Designing a nanobody against a bacterial MoaD/ThiS family protein

The target is a bacterial MoaD/ThiS family protein: MRFLLSNPFTKVAGKELELGLSHPVSLRELIGRLPSELVKMIHHGDSISDVELCAHVMFFNKVRLLRLDDFINDDDIVRVMLPPSGG

The starting nanobody is: EVQLVESGGGLVQAGGSLRLSCAASGFTISNGYPYWYRQAPGKEREWVAAIDPVGHAKYADSVKGRFTISRDNSKNTVYLQMNSLKPEDTAVYYCNVRTFRGFPISHDYWGQGTQVTVSS

In silico complex, binder last:
Amino acid sequence: MRFLLSNPFTKVAGKELELGLSHPVSLRELIGRLPSELVKMIHHGDSISDVELCAHVMFFNKVRLLRLDDFINDDDIVRVMLPPSGG
Amino acid sequence: EVQLVESGGGLVQAGGSLRLSCAASGFTISNGYPYWYRQAPGKEREWVAAIDPVGHAKYADSVKGRFTISRDNSKNTVYLQMNSLKPEDTAVYYCNVRTFRGFPISHDYWGQGTQVTVSS
Repeated sequence: MRFLLSNPFTKVAGKELELGLSHPVSLRELIGRLPSELVKMIHHGDSISDVELCAHVMFFNKVRLLRLDDFINDDDIVRVMLPPSGG
Repeated sequence: EVQLVESGGGLVQAGGSLRLSCAASGFTISNGYPYWYRQAPGKEREWVAAIDPVGHAKYADSVKGRFTISRDNSKNTVYLQMNSLKPEDTAVYYCNVRTFRGFPISHDYWGQGTQVTVSS
């Protein structure tokens, strides 16, 4: 699967990250496999909800905003973006 | 003590059905991500199905439409309903539950497996 990153995430991890998956895994698990500097930009602590995540970063597929529980396939492309300011 | 215990395996005729159970003790599956895997003799373990904490399921292509993964958080148990069984489904079936602390895996629990044998 491929993460396509936007600024400011490109500054710590580049424009694209590729991870090989033998089967679907949750977005939660995949985020934990990202470079530690990128993970630190997203959240600190022992728990995170979808609401807390969306304060800092959004993950999109072709169709919708992804949630931490969503399973990601090996052929998926996931865009990583800052949330819009305001509304 | 933490355990996952699979049950419900056995010998069944082709076209038959079995329901596997995976009972968890010593931890709660509610926020976990259950998986079923299987391993035939001399082959690599392969993924079969997964279910998220809210009940959305994914399946390997070889079992889609025949197998259904489910969870019952009140019984702390994961199920695999296997219908229209084929000889190719013969394997040891393993239950796995992953839990997370934020993003890193906190625990990765495995059962000992249950044998399913499908005769022609």

Every structure and binding outcome here is predicted by computation rather than measured.

1. If I introduce Ser106→Glu into the nanobody's CDR3, does predicted binding go down? No, it goes up. Neither side chain keeps a steady contact with the target, so the contacts do not explain the gain. This candidate becomes the parent, the best design so far, on which new edits are built and judged.

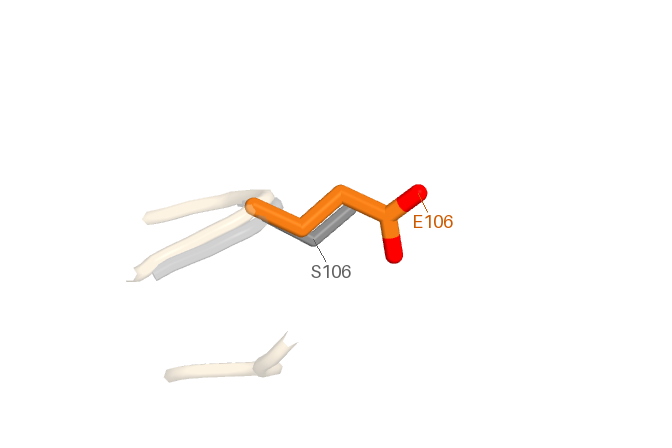
Ser106→Glu, with no target residue near enough to draw; close-ups show old side chains in gray, new ones in orange and target residues in blue. Dashes in these pictures mark polar contacts in a single prediction; a bond that most other predictions lack is treated as absent in the text.

2. Is Lys58→Gln + Phe103→Val + Ile105→Leu predicted to be better, worse or a tie? Worse. In CDR2, Gln58 keeps the contact with target Phe71 and adds target Pro24. In CDR3, Phe103 lies against the target's Arg28, Ile31, Ile42, Ile48 and Leu68, whereas valine reaches only its Ile31 and His43. Position 105 loses a glancing contact with target Glu29. Lost hydrophobic packing is a plausible cost, and the parent stays.

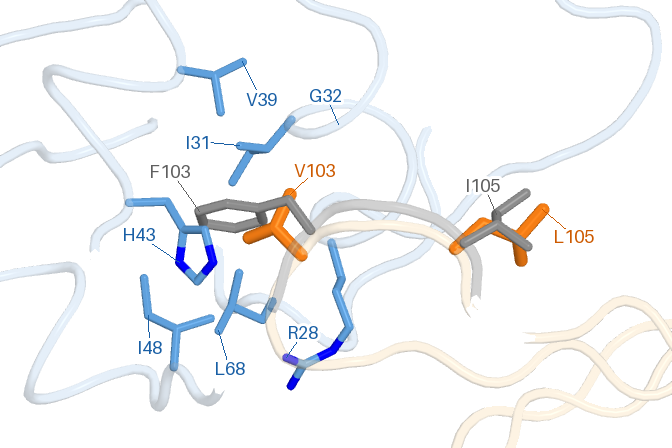
Phe103→Val and Ile105→Leu, with target Arg28, Ile31, His43, Ile48 and Leu68.

3. Would Tyr33→Ile + Ile51→Phe + Phe100→Leu be expected to bind better or worse than the parent? Far worse, with no reliable placement on the target. In the parent's CDR1, Tyr33 rests against the target's Ser26, Arg28 and Asp69 and hydrogen-bonds to the charged pair, which an isoleucine side chain cannot do. Phe100 in CDR3 covers target Arg28 and Glu29, while Ile51 in CDR2 only grazes target Phe71. Either lost ring could contribute.

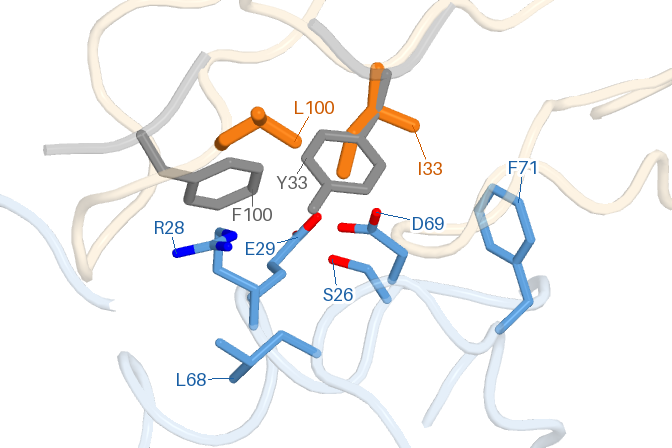
Tyr33→Ile and Phe100→Leu laid onto the parent's pose, with target Ser26, Arg28, Glu29 and Asp69.

4. If I make Arg98→Ser + Phe100→Tyr + Arg101→Asn in CDR3, does predicted binding fall? Yes, steeply, and no dependable complex emerges. The parent's Arg98 forms a salt bridge with target Glu29, and its Arg101 with target Asp46. Neutral replacements give up that charge pairing, though the hydroxyl added at position 100 may also matter.

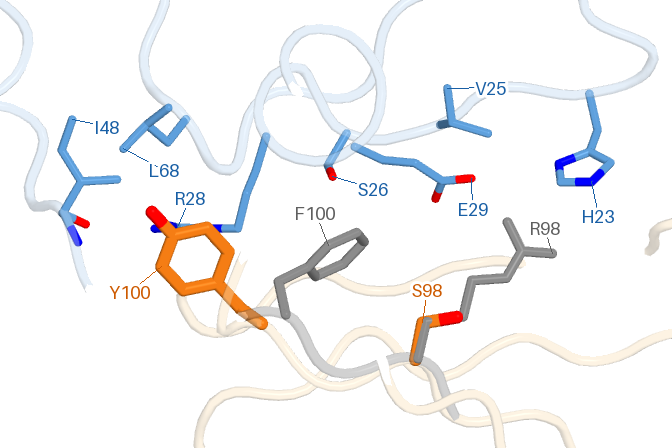
Phe100→Tyr and Arg98→Ser laid onto the parent's pose, with target His23, Ser26, Arg28 and Glu29.

5. Which prediction fits Phe103→Val alone: better, worse or tie? Worse. Valine again touches target Ile31 and His43 while losing target Arg28, Ile42, Ile48 and Leu68. With the edit isolated, it seems that a large ring fills this mostly hydrophobic patch better than a short, branched side chain.

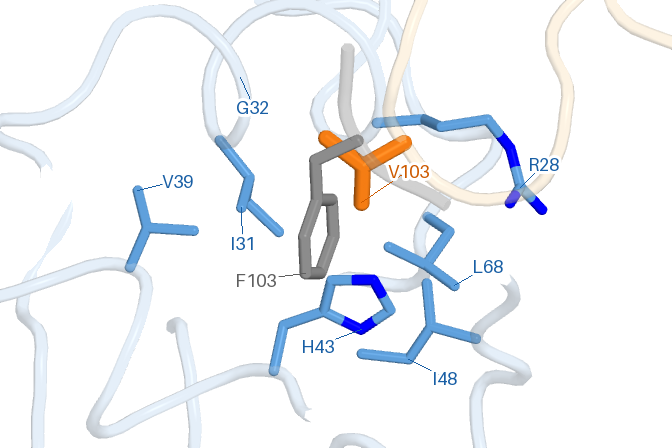
Phe103→Val, with target Arg28, Ile31, His43, Ile48 and Leu68.

6. Would Phe100→Tyr alone bind better or worse than the parent in the prediction? Far worse. The ring still lies on Arg28 and Glu29 of the target's helix and even gains a hydrogen bond to that glutamate, so the contacts do not account for the drop. Perhaps taking water away from the hydroxyl costs more than the new bond repays.

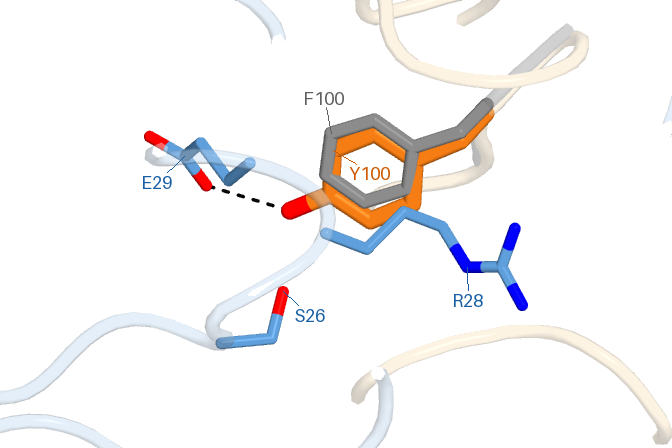
Phe100→Tyr, with target Ser26, Arg28 and Glu29.

7. If I introduce His56→Tyr + Arg98→Ser + Gly102→Tyr, does computed binding go down? Yes, sharply, and the nanobody cannot be placed with confidence. In the parent, His56 in CDR2 hydrogen-bonds to target Arg67, and Arg98 pairs with target Glu29. Gly102 in CDR3 uses its backbone to hydrogen-bond with target Arg28 and the backbone of target Asp46, a close approach that a bulky ring might obstruct.

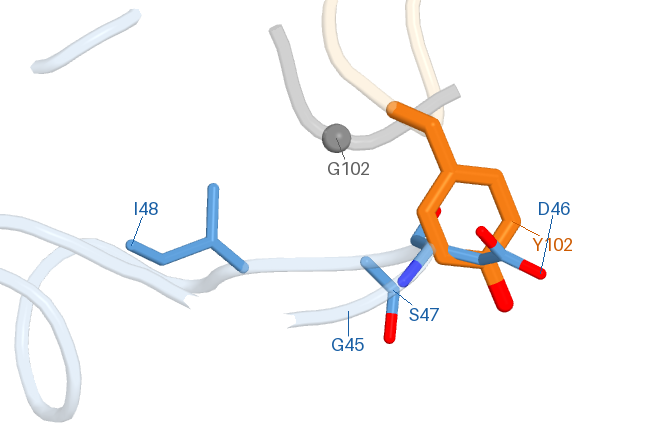
Gly102→Tyr laid onto the parent's pose, with target Gly45, Asp46, Ser47 and Ile48.

8. Does the prediction for Asp52→Asn + Lys58→Gln + Phe103→Val come out better, worse or tied? Better, and all three edits pass into the new parent. Asp52 in CDR2 sits against target Asp69 and Phe71, putting acid beside acid. Neutral asparagine keeps the ring contact and hydrogen-bonds to the backbone of target Asp69. Gln58 adds packing with target Pro24 and a hydrogen bond to target Asn73, while Val103 meets target Ile31, Gly32 and His43. The binder's Tyr35 also trades contact with target His23 for a hydrogen bond to the backbone of target Pro24. Since candidate 2 shares the other two edits and fares worse, Asn52 is the likeliest source of the gain, though it is not tested alone.

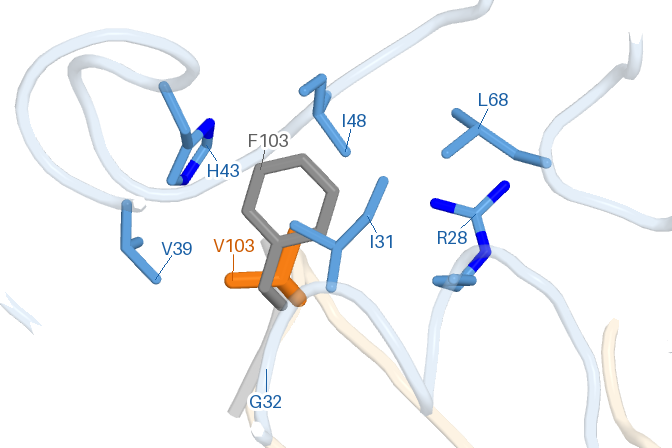
Phe103→Val, with target Arg28, Ile31, Gly32 and His43.

9. Should Tyr33→Thr + Ile51→Phe + Val103→Tyr bind better or worse than this parent? Far worse, by prediction, with no trustworthy bound structure. Threonine is probably too short to reproduce Tyr33's hydrogen bonds to target Arg28 and Asp69. The other edits add bulk near target Phe71 and Ile31, so crowding is also possible.

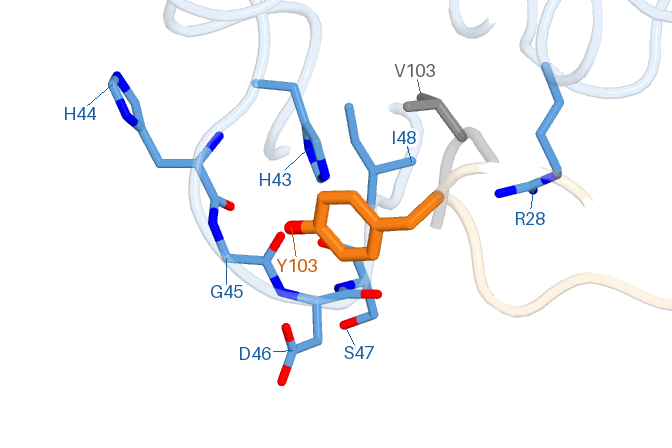
Val103→Tyr laid onto the parent's pose, with target Arg28, His43, Asp46 and Ile48.

10. If I try Tyr35→His + Phe100→Met + Arg101→Lys, does predicted binding weaken? Yes, greatly, leaving the binding arrangement uncertain. In CDR1, histidine may not reach the backbone of target Pro24 as Tyr35 does. Methionine removes the flat ring over target Arg28 and Glu29, while lysine keeps a positive charge near target Asp46. Their effects cannot be separated.

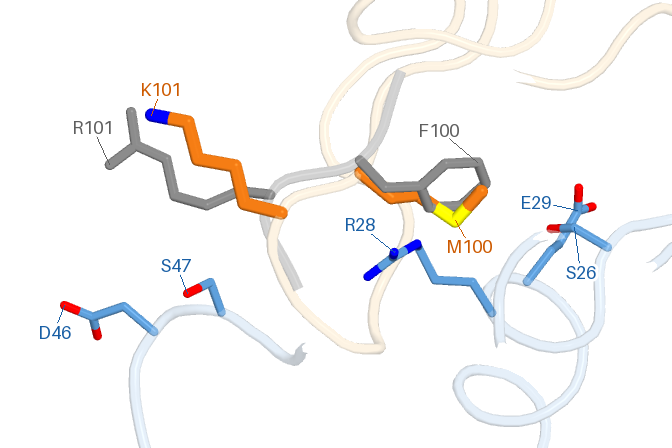
Phe100→Met and Arg101→Lys, with target Arg28, Glu29 and Asp46.

11. Is Pro53→His in CDR2 modelled as better, worse or a tie? Worse. Proline simply rests against target Asp69. Histidine keeps that contact and adds side-chain and backbone hydrogen bonds, and the backbone of binder Val54 bonds to the same aspartate. Extra bonds do not explain a loss, but proline's rigidity may help hold the loop in shape.

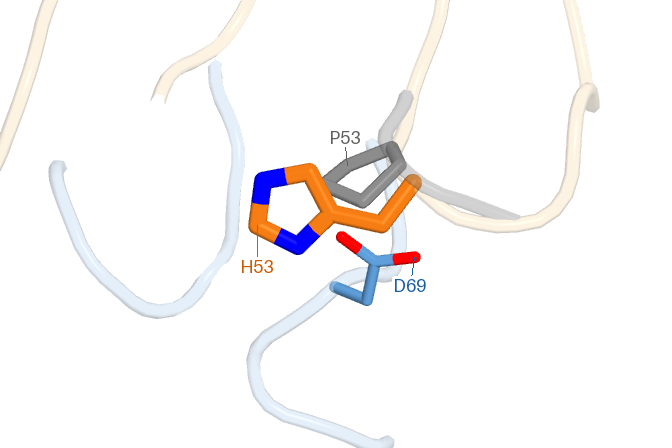
Pro53→His, with target Asp69.

12. Would Ile51→Val be expected to bind better or worse than the parent? Neither; it is about the same. Both side chains only brush target Phe71, so trimming a carbon probably changes little at the interface. The parent keeps isoleucine.

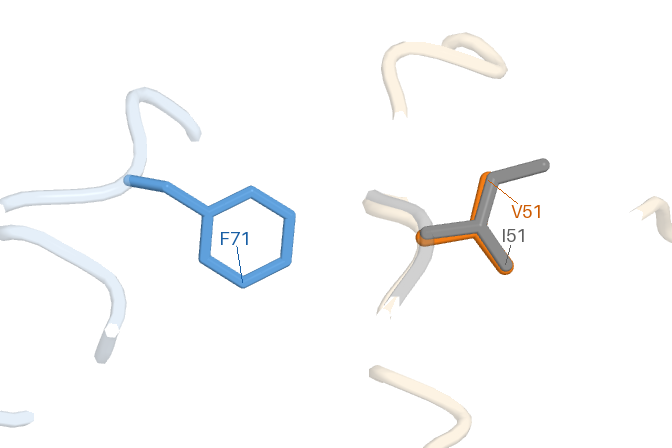
Ile51→Val, with target Phe71.

13. If I introduce Ile51→Thr + Asn52→Gly + Arg98→Met, does modelled binding drop? Yes, a long way. Thr51 still skims target Phe71, but Gly52 loses the hydrogen bond to the backbone of target Asp69, and binder Pro53 loses its contact there too. Met98 touches target Glu29 without a salt bridge. Binder Tyr35 shifts its hydrogen bond from target Pro24 to Glu29 and leans on target His23, which apparently does not compensate.

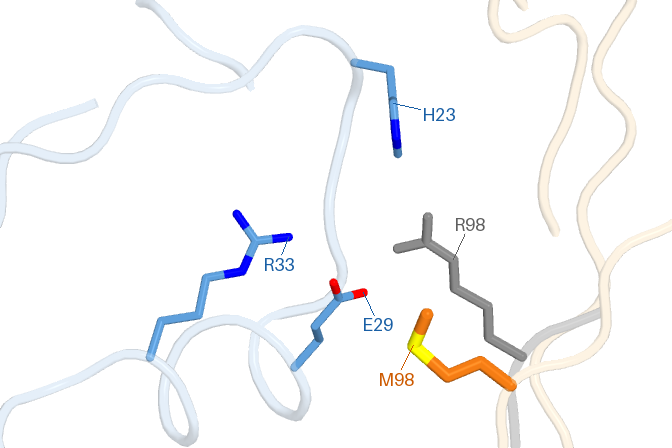
Arg98→Met, with target His23, Glu29 and Arg33.

14. Where does the prediction put Tyr35→Met + Gln58→Lys + Arg98→Asn: better, worse or tied? Much worse, without a reliable complex. The parent's Tyr35 hydrogen-bonds to the backbone of target Pro24, its Gln58 bonds to target Asn73, and its Arg98 pairs with target Glu29. Earlier parents tolerate Lys58, so suspicion falls more on the other two edits.

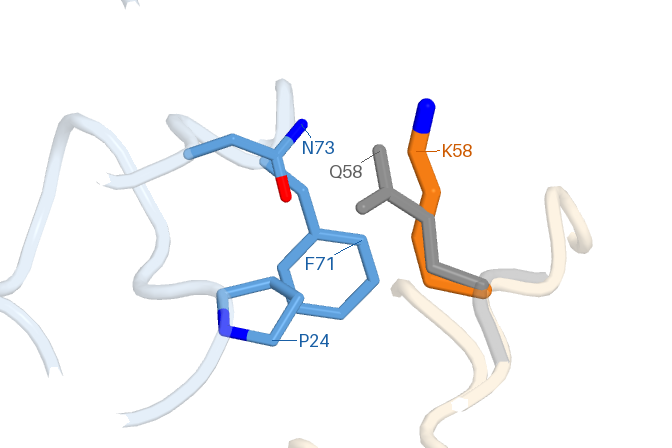
Gln58→Lys laid onto the parent's pose, with target Pro24, Phe71 and Asn73.

15. Would Asn52→Lys bind better or worse than the parent? It is predicted to be far worse, and its position on the target is unresolved. A positive charge might seem to suit target Asp69 and Asp70. However, asparagine's compact amide bonds to the target's backbone beside its Phe71, and the longer lysine probably cannot match that fit.

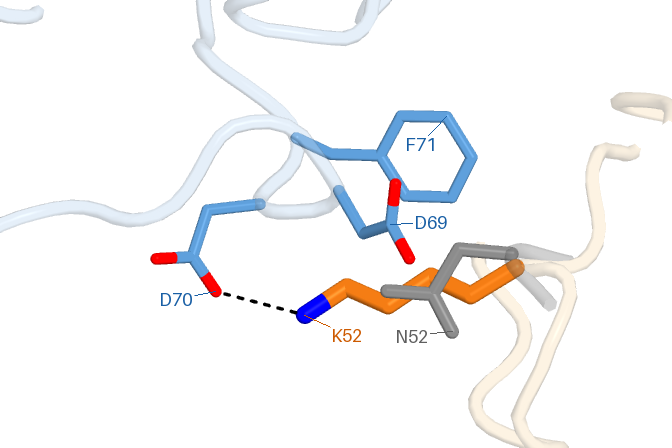
Asn52→Lys, with target Asp69, Asp70 and Phe71.

16. If I make Ser30→Ile + Val54→Arg + His56→Asp, does predicted binding go down? No, it rises, and this candidate becomes the parent. In CDR2, Val54 hardly reaches target Asp69, whereas arginine lies along target Arg67 and Asp69 and forms salt bridges with target Asp69 and Asp70. These plausibly outweigh the like charges now close together, binder Arg54 by target Arg67 and binder Asp56 by target Asp70. Position 30 in CDR1 makes no lasting contact before or after. No edit is isolated here.

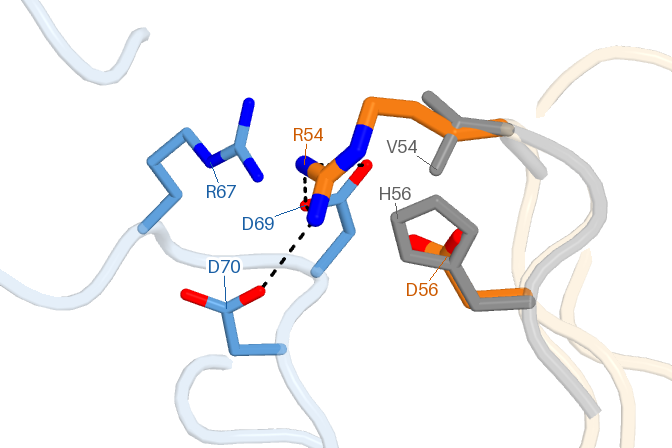
Val54→Arg and His56→Asp, with target Arg67, Asp69 and Asp70.

17. Is Arg54→Val + Gln58→Lys + Arg98→Gly computed to be better, worse or a tie? Far worse. Val54 gives up the salt bridges to target Asp69 and Asp70, and Gly98 loses the bridge to target Glu29, to which binder Tyr35 again shifts its hydrogen bond. Lys58 meets target Pro24 and Phe71 just as glutamine does, so the lost arginines are the likelier cause.

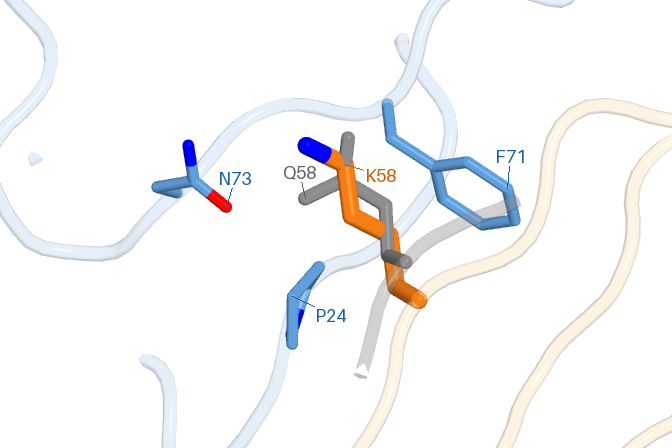
Gln58→Lys, with target Pro24, Phe71 and Asn73.

18. Would Arg54→Asn + Asp56→Arg + Gly102→His be predicted to bind better or worse than the parent? Far worse, with no convincing placement. Moving the positive charge from position 54 to 56 removes the side chain that bridges target Asp69 and Asp70. Histidine may also disturb the backbone hydrogen bond from Gly102 to target Arg28.

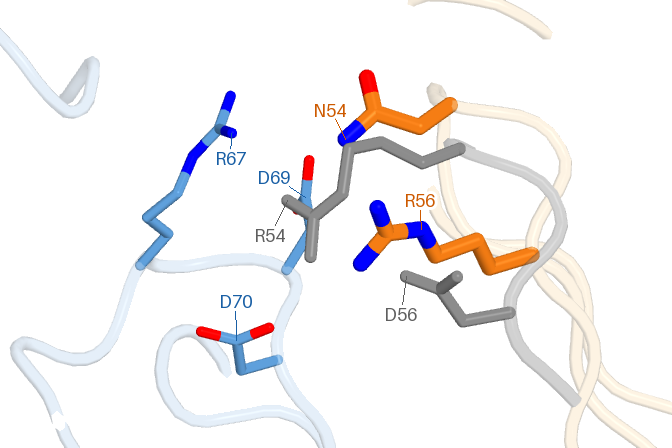
Arg54→Asn and Asp56→Arg, with target Arg67, Asp69 and Asp70.

19. If I introduce Tyr33→Lys + Gln58→Met + Gly102→Gln, does expected binding fall? Yes, heavily. Lys33 gains a salt bridge to target Asp69, but binder Arg54 loses its own, and a like-charge encounter replaces tyrosine's hydrogen bond to target Arg28. Gln102 loses the backbone bond to that arginine, and binder Phe100 slips off target Glu29. Met58 preserves its position's packing, which points toward the other two edits.

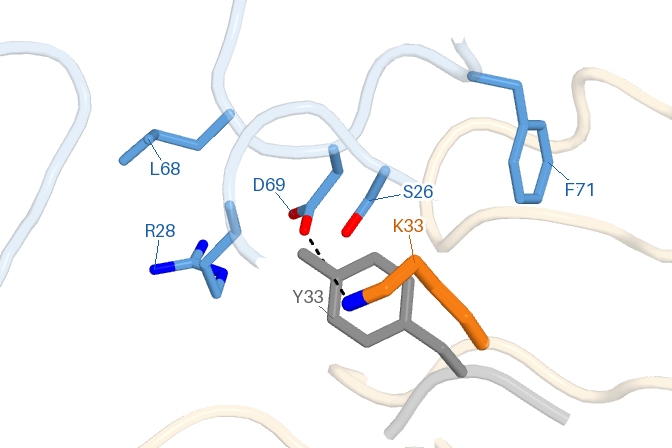
Tyr33→Lys, with target Ser26, Arg28 and Asp69.

The best design is candidate 16, predicted to bind far better than the start. It carries Ser30→Ile + Asp52→Asn + Val54→Arg + His56→Asp + Lys58→Gln + Phe103→Val + Ser106→Glu.

Its sequence is: EVQLVESGGGLVQAGGSLRLSCAASGFTIINGYPYWYRQAPGKEREWVAAINPRGDAQYADSVKGRFTISRDNSKNTVYLQMNSLKPEDTAVYYCNVRTFRGVPIEHDYWGQGTQVTVSS

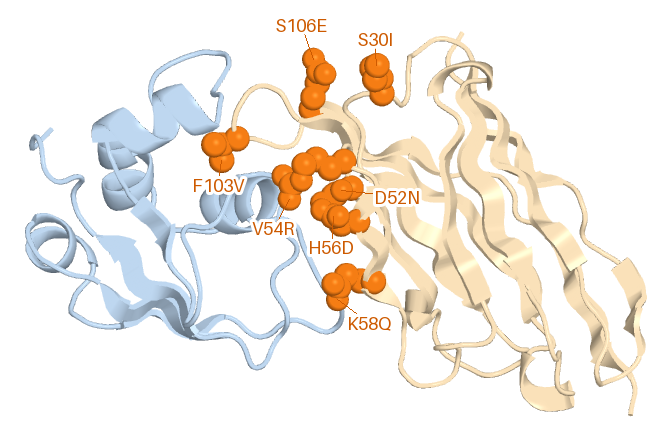
The final complex, with the target in pale blue, the binder in pale orange and side chains that differ from the start as orange spheres.

Against the target's loop from Asp69 to Phe71, the predictions favor a compact neutral amide at binder position 52, proline at 53 and arginine at 54. Around the target's helical Arg28 and Glu29, they favor the binder's hydrogen-bonding ring at Tyr33, positive charge at Arg98, plain aromatic ring at Phe100 and unhindered backbone at Gly102. The binder's aromatic Tyr35, Tyr37 and Trp47 hold the target's His23 and Pro24, while its Ala50 and Gln58 lie against target Phe71. Much of this rests on combined edits, and positions 37, 47 and 50 are untested. At 103, phenylalanine beats valine in the direct comparison, even though valine travels with the best design.

The predictions argue against lysine at 52, histidine at 53 and tyrosine at 100, and every combination that replaces Tyr33, Tyr35, Arg54, Arg98 or Gly102 fares far worse. An added hydrogen bond or opposite charge appears to help only where the side chain also fits.